Designing a minibinder for a Knr4/Smi1-like domain

A lone arginine stands out in the binding site of this bacterial Knr4/Smi1-like domain-containing protein, a positive charge on a surface rich in leucine, isoleucine and phenylalanine. We follow a 94-residue minibinder as it is altered against this site. All structures and effects here come from a prediction model, and real binding may differ.

Target sequence: MEISAGNLHFGIDLIPIFEESRKGLVDICYPNYDNPYDKIFHNKLVFQELDNGDLLAIDLEKESYGKVVYLSHDGSDLHGYVMANSFAEFLEEYTKLGCVGGEDWQWEVFTNNHTTPIDSTCENAKKWLELMR

Starting binder: MKKISFSEFIKELDSGNYKTLEDVYDFVAEYLADTDEGDEFLSELKDSVDFIEENNIYKFKNDDGDEIELPAEVVVLILLFKFIKKLGPKSLIK

Backbone model:
Amino acid sequence: MEISAGNLHFGIDLIPIFEESRKGLVDICYPNYDNPYDKIFHNKLVFQELDNGDLLAIDLEKESYGKVVYLSHDGSDLHGYVMANSFAEFLEEYTKLGCVGGEDWQWEVFTNNHTTPIDSTCENAKKWLELMR
Amino acid sequence: MKKISFSEFIKELDSGNYKTLEDVYDFVAEYLADTDEGDEFLSELKDSVDFIEENNIYKFKNDDGDEIELPAEVVVLILLFKFIKKLGPKSLIK
């Protein structure tokens, strides 16, 4: 049984992600906390799996709680990158950029050379939005 | 609906003035009223909210054993993100 809105399935993949995906991610896929790469998956609540196998997550760590972060399946330089300081901010920037995409190559040009979260007011964003007209 | 921009709508949801999923649902319903796609989303959102509350999906423990409760607006914004991602930028996103 699944809960769905056409291709917007709110079924098992969406609804239980808040707990089971986190447990599976940490306990099965990335269990070695001595490995800095695996450690970045610690305390992350995945809300989107991307076509390339990368993940978007809400950070549950105390000091960075609520931030939206990127999780790379293959150790990209953007593994653990803060895409937004809150989910509301993430959704706002995502929609202002015309739903540009979640994979790192799609949004990294809007980070002021990797110095800020996704910034819909940056120079590259202005050029992008002019092209999308 | 359409009396405020989508950005203003998101900022109002993020304001902390809404304490329950039902309160958040009522505000979203007011914003999305009067469109066929808005009505479809609201039907799916109501079913999702009921399922989430009945199963306590928004309440869990993190990897350190600390109790986490996601704010109601975050839960609804995640569901809205999933809906928008399917549809892309449309009239309900302004």

Each variant is built on and compared with the template, the best design so far. Target residues are labelled as such, and all others belong to the binder.

1. The first variant combines L80S, K86V and P89S. In helix 4, L80 rests on target L91 and K86 grazes target A5, G6 and N7, while P89, in the following loop, lies against target G98 and C99. The model predicts severely impaired binding. It cannot place this binder with confidence, so the new contacts are unknown. Losing two nonpolar contacts is a plausible cause.

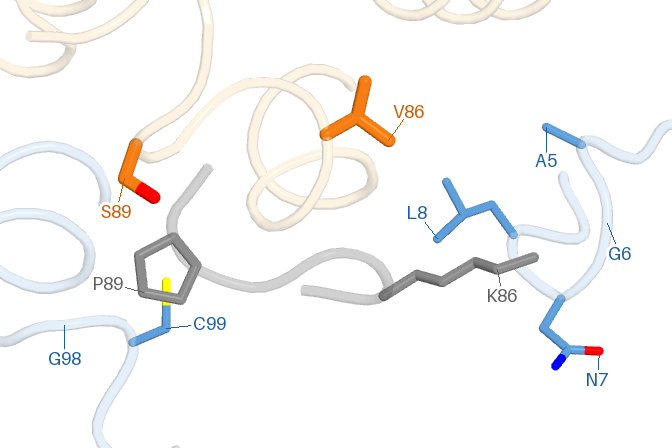
K86V and P89S, laid onto the earlier pose, with old side chains in gray, new ones in orange and target A5, G6, N7, L8, G98 and C99 in blue. The close-ups each come from a single predicted structure, whose polar contacts are dashed; the description keeps to bonds found in a majority of the models.

2. Next come D14L and P89I. D14, in helix 1, touches target A88, and P89 meets target G98 and C99. In simulations, this variant is predicted to bind far less favorably than the template. L14 still reaches target A88, but I89 finds no lasting partner, and the salt bridge from K11 to target E92 disappears. Proline's rigid ring may be what holds its loop against the target.

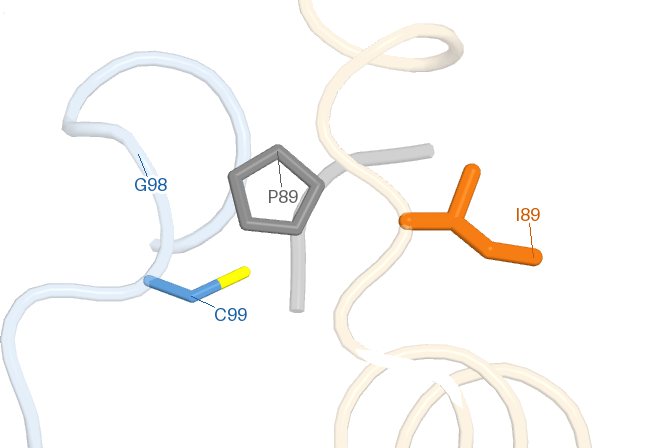
P89I beside target G98 and C99.

3. D64F replaces a loop aspartate that hydrogen-bonds to target H42 and N43 and sits near the like charge of target E61. The substitution is predicted to be affinity-lowering. F64 leans on target Y33 and N43, while its neighbors N62 and D63 lose packing against target N43 and H42, respectively. The bulky ring probably crowds this polar loop.

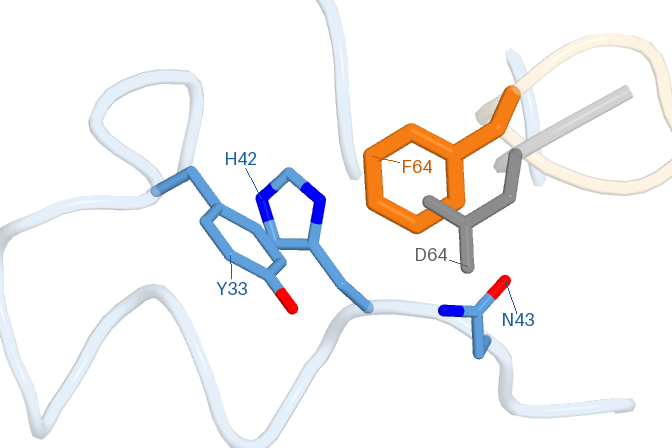
D64F with target Y33, H42 and N43.

4. L70F, F81W and I84L all alter hydrophobic contacts. L70 touches target F18 and L45, and I84 touches target T95. F81 fills a pocket formed by target F47, Q48, F87, F90, L91 and Y94. The variant's modelled affinity is much lower than the template's. F70 additionally reaches target I58 and W81 reaches target L56, but L84 makes only glancing contact. Larger rings may overfill the interface, though the three effects cannot be separated.

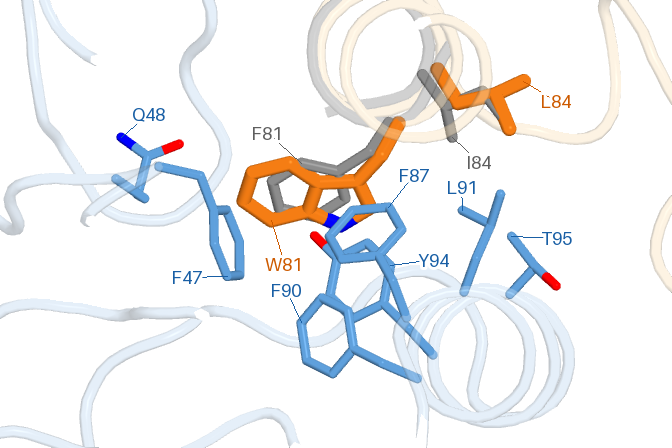
F81W and I84L among target F47, Q48, F87, F90, L91, Y94 and T95.

5. L77M and K85Q both lie in helix 4, where L77 contacts target F87, A88 and L91, and K85 lies against target Q48. With this pair, affinity is expected to increase, and the variant becomes the template. The pose shifts. M77 keeps the same partners, while Q85 hydrogen-bonds to target Q48 and rests on target Y94. Flexible methionine may settle more easily, or a neutral amide may suit the pocket's rim better than a charge.

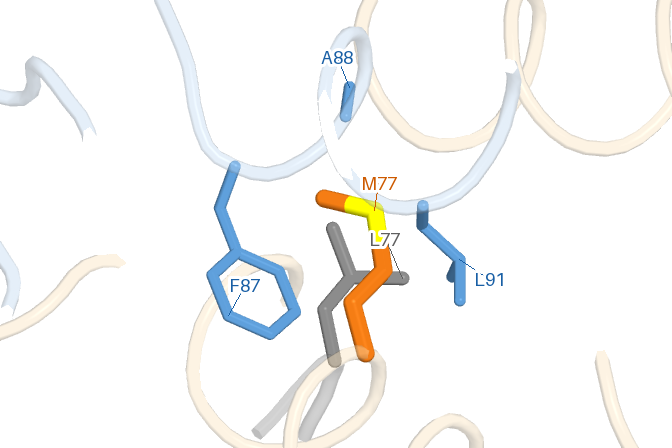
L77M against target F87, A88 and L91.

6. K82Y changes a helix 4 lysine that touches target F10 and G11 and hydrogen-bonds to target Q48 and the backbone of target F47. The model predicts improved binding, so Y82 is carried forward. Tyrosine keeps the backbone bond, gives up the one to target Q48 and extends its packing to target I12. S7 also gains a hydrogen bond to target K96. This largely nonpolar patch probably prefers an uncharged, hydrophobic side chain.

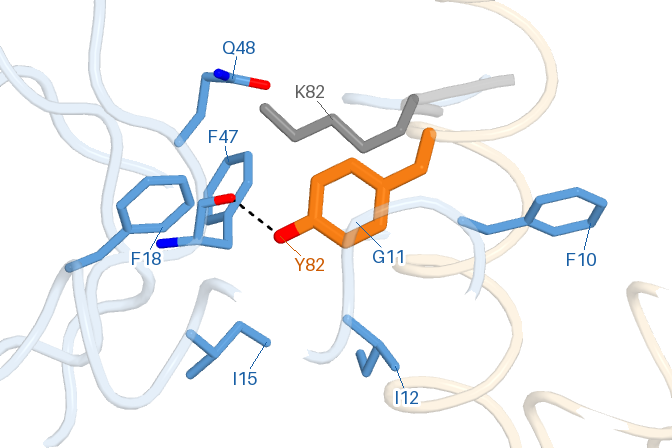
K82Y near target F10, G11, I12, F47 and Q48.

7. S15A removes a hydroxyl from a helix 1 residue with no persistent target contact. The variant is predicted to bind less favorably than the template. A15 makes no lasting contact either, so its own contacts offer no explanation. Nearby, F6 and I10 lose their packing on target E92, and S7 its bond to target K96, which suggests an indirect effect on the helix.

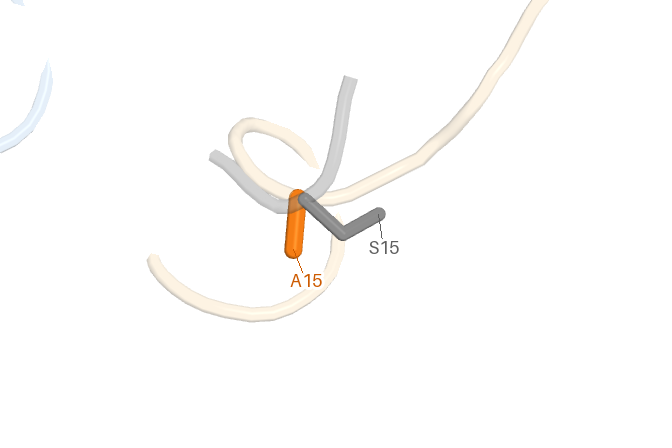
S15A, with no target residue close enough to be drawn.

8. K11R exchanges one positive residue for another in helix 1, where K11 now has no regular partner. The model classes it as affinity-lowering. R11 forms a salt bridge with target E92 but approaches the positive target K96, and the same F6, S7 and I10 contacts vanish as in variant 7. The bridge apparently fails to pay for that repulsion and rearrangement.

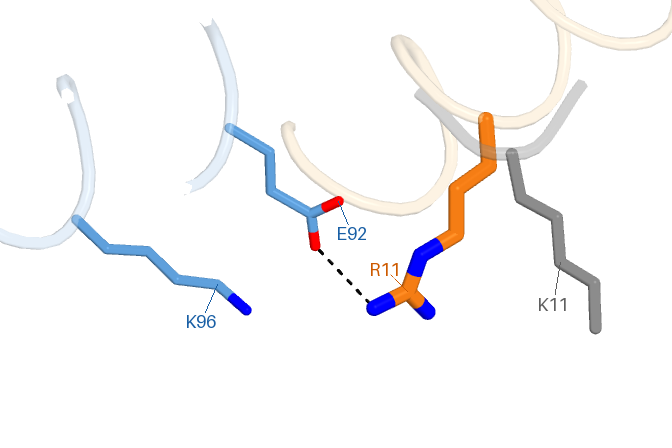
R11 from the K11R substitution, with target E92 and K96.

9. D47L and E69R each remove a negative charge. D47, in helix 3, has no stable target contact, and E69, in strand 2, only brushes target Y65. Predicted affinity is far below the template's. Neither new residue gains a partner, so local contacts do not explain the drop. The pose shifts, and hydrogen bonds from S7 to target K96 and from D64 to target H42 are lost.

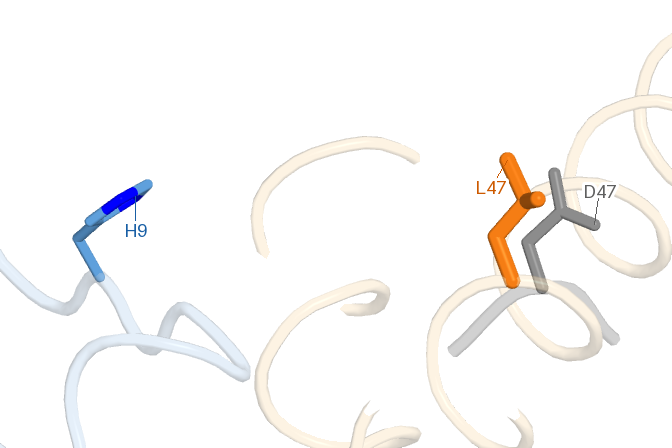
D47L near target H9.

10. P89K alters only the loop proline, which now touches target T95, G98 and C99. Affinity is expected to fall sharply. K89 holds none of these contacts, and helix 1 loses interactions with target E92 and K96. Here the cost of replacing the proline is isolated, supporting the idea that its compact, rigid shape seats the loop.

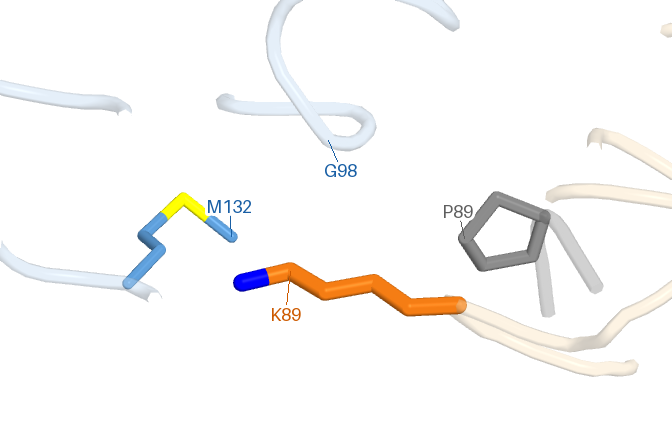
P89K, with the old binder laid onto the new pose, near target G98 and M132.

11. D47E, I57L and I84V are all conservative. D47 lacks a regular partner, I57 in a loop skims target I12, and I84 contacts target Y94, T95 and C99. The model predicts improved binding, and all three enter the template. E47 grazes target G6, L57 grazes target I12 and D13, and V84 retains only target C99. The smaller valine may make room for L92, which now reaches target T95, but no single substitution can be credited.

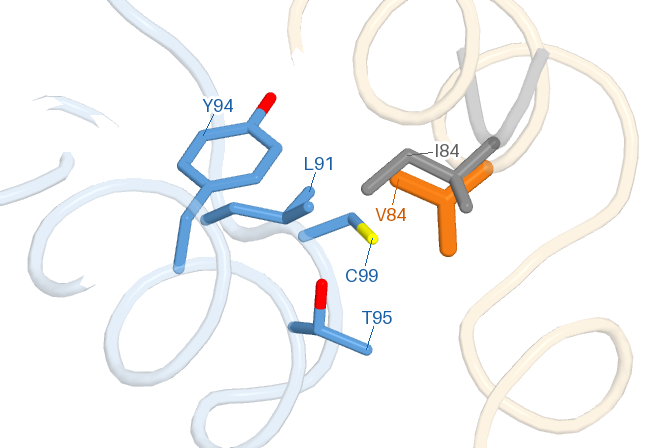
I84V with target L91, Y94, T95 and C99.

12. This variant carries F6M, I10R and L92F. F6 lies on target E92, T95 and K96, I10 on target A88, L91 and E92, and L92 on target T95. In simulations of the complex, the variant's computed binding is much less favorable than the template's. R10 forms salt bridges with target E89 and E92, but M6 loses target T95 and K96, and F92 has no lasting contact. Surface salt bridges seem a poor exchange for fitted hydrophobic packing.

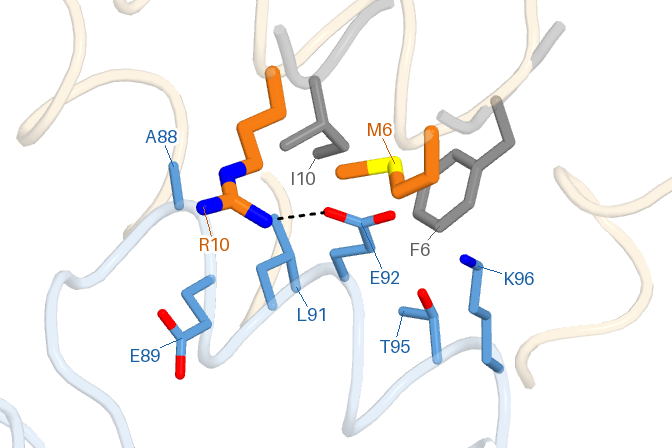
I10R and F6M facing target A88, E89, L91, E92, T95 and K96.

13. S48F is paired with D64S. In helix 3, S48 touches target L8 and hydrogen-bonds to the backbone of target H9, while D64 bonds to target N43. The pair is predicted to be strongly affinity-lowering. F48 contacts target I12 instead, F51 loses target H9, and S64 has no steady partner. A large ring with no hydroxyl probably fits poorly so near the target backbone, although D64S may contribute.

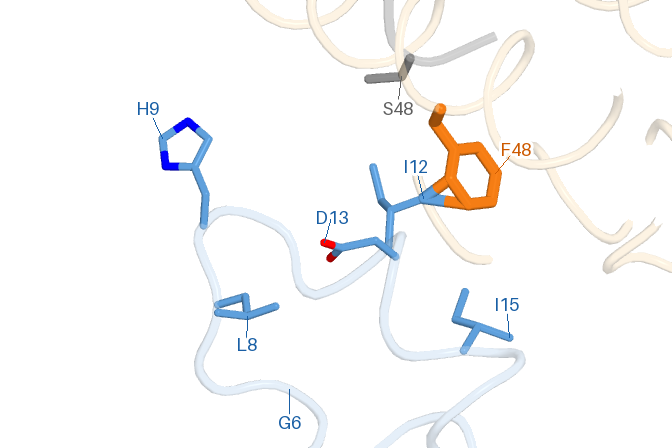
S48F near target L8, H9 and I12.

14. Y82L replaces the tyrosine that hydrogen-bonds to the backbone of target G11 and F47 and packs against target G11 and I12. Modelled affinity is about the same, and the template keeps Y82. L82 touches only target G11 and makes neither bond. The gain in variant 6 therefore probably owes more to exchanging a charge for a hydrophobic group than to tyrosine's hydrogen bonds.

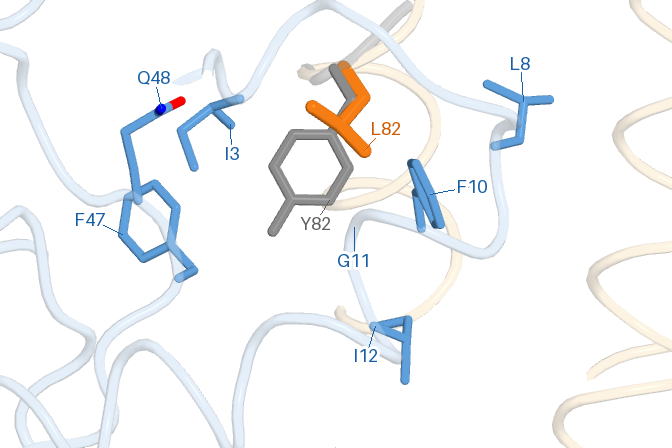
Y82L beside target G11, I12 and F47.

15. D14E lengthens the acidic side chain that touches target A88. Affinity is expected to stay roughly level, and the template is unchanged. E14 keeps that contact and adds a hydrogen bond to target S86. At the edge of an interface, such a bond may simply replace one to water.

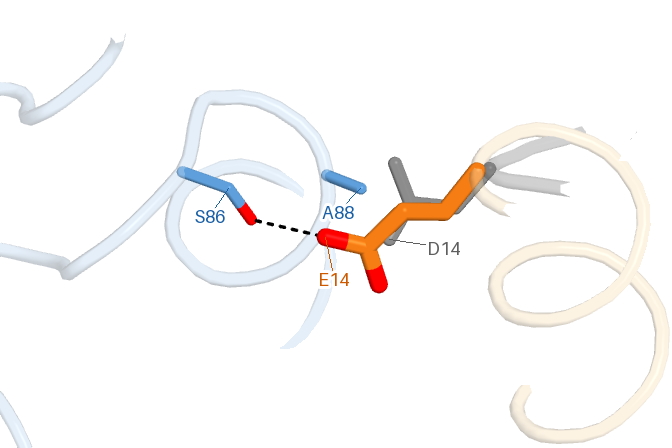
D14E with target S86 and A88.

16. F60L, D63Y and F81I come together. F60, in strand 1, covers target I15 and L45, and F81 occupies its aromatic pocket. D63 forms a salt bridge with target R22, the site's arginine, and hydrogen-bonds to target N43. The model predicts greatly impaired binding. L60 keeps its partners. Y63 retains a backbone bond to target N43 but trades the bridge for packing on target V26, D27 and Y33, and I81 no longer reaches target F47 or Q48. The lost charge pair and the underfilled pocket are both plausible causes.

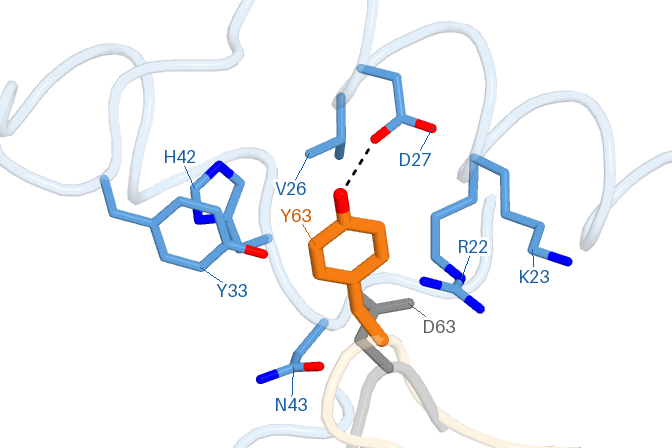
D63Y near target R22, V26, D27, Y33, H42 and N43.

17. Now consider D64G and K86L. D64 hydrogen-bonds to target N43, and K86 has no persistent contact. The variant is predicted to bind about as favorably as the template and is not adopted. G64 only brushes target N43, and L86 finds no steady partner. The D64 bond appears dispensable, which points to bulk as the problem in variant 3 and to S48F in variant 13.

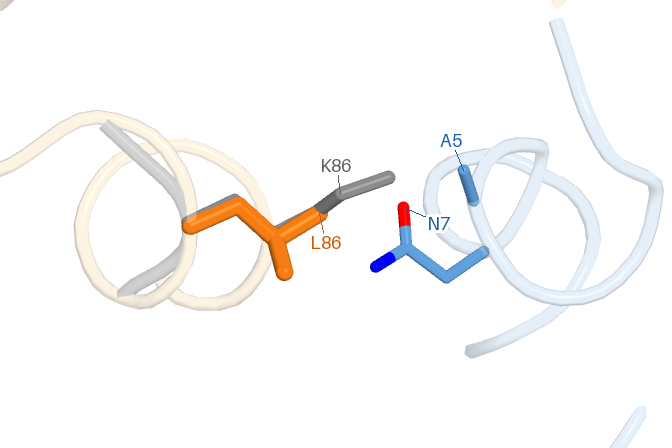
K86L near target A5 and N7.

18. M77L and Y82K restore two starting residues. M77 contacts target F87, A88 and L91, while Y82 bonds to the target backbone and packs on target G11 and I12. The model classes the pair as affinity-lowering. L77 loses target L91. K82 regains its bond to target Q48 but leaves target G11 and I12 for target F10 and L14. Returning a charge to this patch is a likely cost, consistent with variant 6.

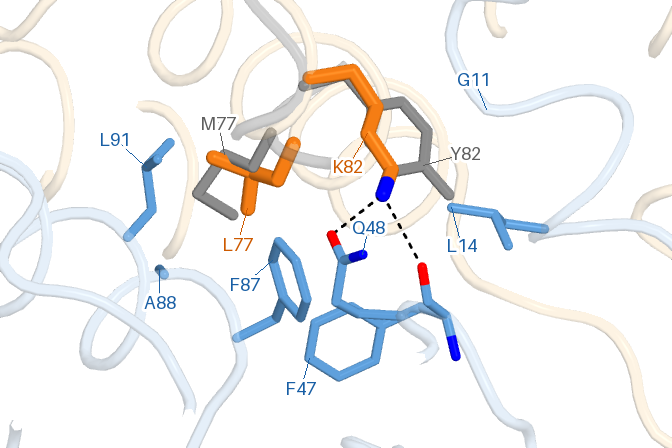
Y82K and M77L with target G11, L14, F47, Q48, F87, A88 and L91.

19. Here the substitutions are E44I, N62L and Q85N. E44 touches target A5 and L8, N62 touches target N43, and Q85 hydrogen-bonds to target Q48 and Y94. Predicted affinity is lower than the template's. The pose shifts, I44 moves to target F10, and L62 adds target L60. N85 keeps the bond to target Y94 but loses the one to target Q48, perhaps because it is too short to span both.

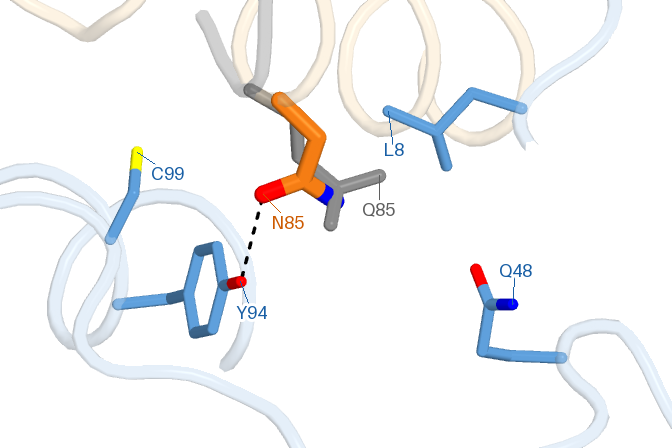
Q85N among target L8, Q48, Y94 and C99.

The best design overall is variant 11, carrying D47E, I57L, L77M, K82Y, I84V and K85Q. It is predicted to bind far better than the starting design, with a confidently modelled interface.

Final binder: MKKISFSEFIKELDSGNYKTLEDVYDFVAEYLADTDEGDEFLSELKESVDFIEENNLYKFKNDDGDEIELPAEVVVMILLFYFVQKLGPKSLIK

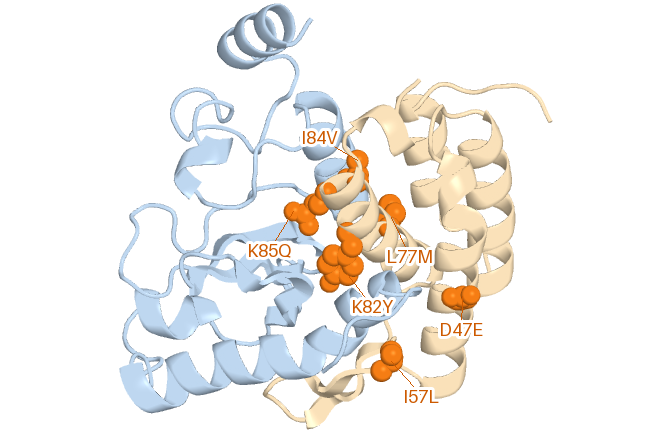
The final complex, with the target in pale blue, the binder in pale orange and side chains that differ from the start as orange spheres.

For this target, the predictions favor a closely fitted hydrophobic core on helix 4. F81 fills the pocket around target F47, F87, F90 and Y94, flanked by methionine at 77, leucine at 80, a small valine at 84 and glutamine at 85 to reach target Q48 and Y94. These choices were tested only in combinations. The evidence is more direct for an uncharged, hydrophobic residue at 82, either tyrosine or leucine, and for proline at 89.

Around that core, the predictions favor hydrophobic F6 and I10 against the target helix bearing L91 and T95, a small hydrogen-bonding serine at 48, and aspartate at 63 opposite target R22. They discourage bulky rings at 48 and 64, lysine at 82 or 89, and arginine at 10 or 11, even where it gains a salt bridge. Extra contacts alone do not make a better modelled binder, and even a position away from the target, such as 15, can matter.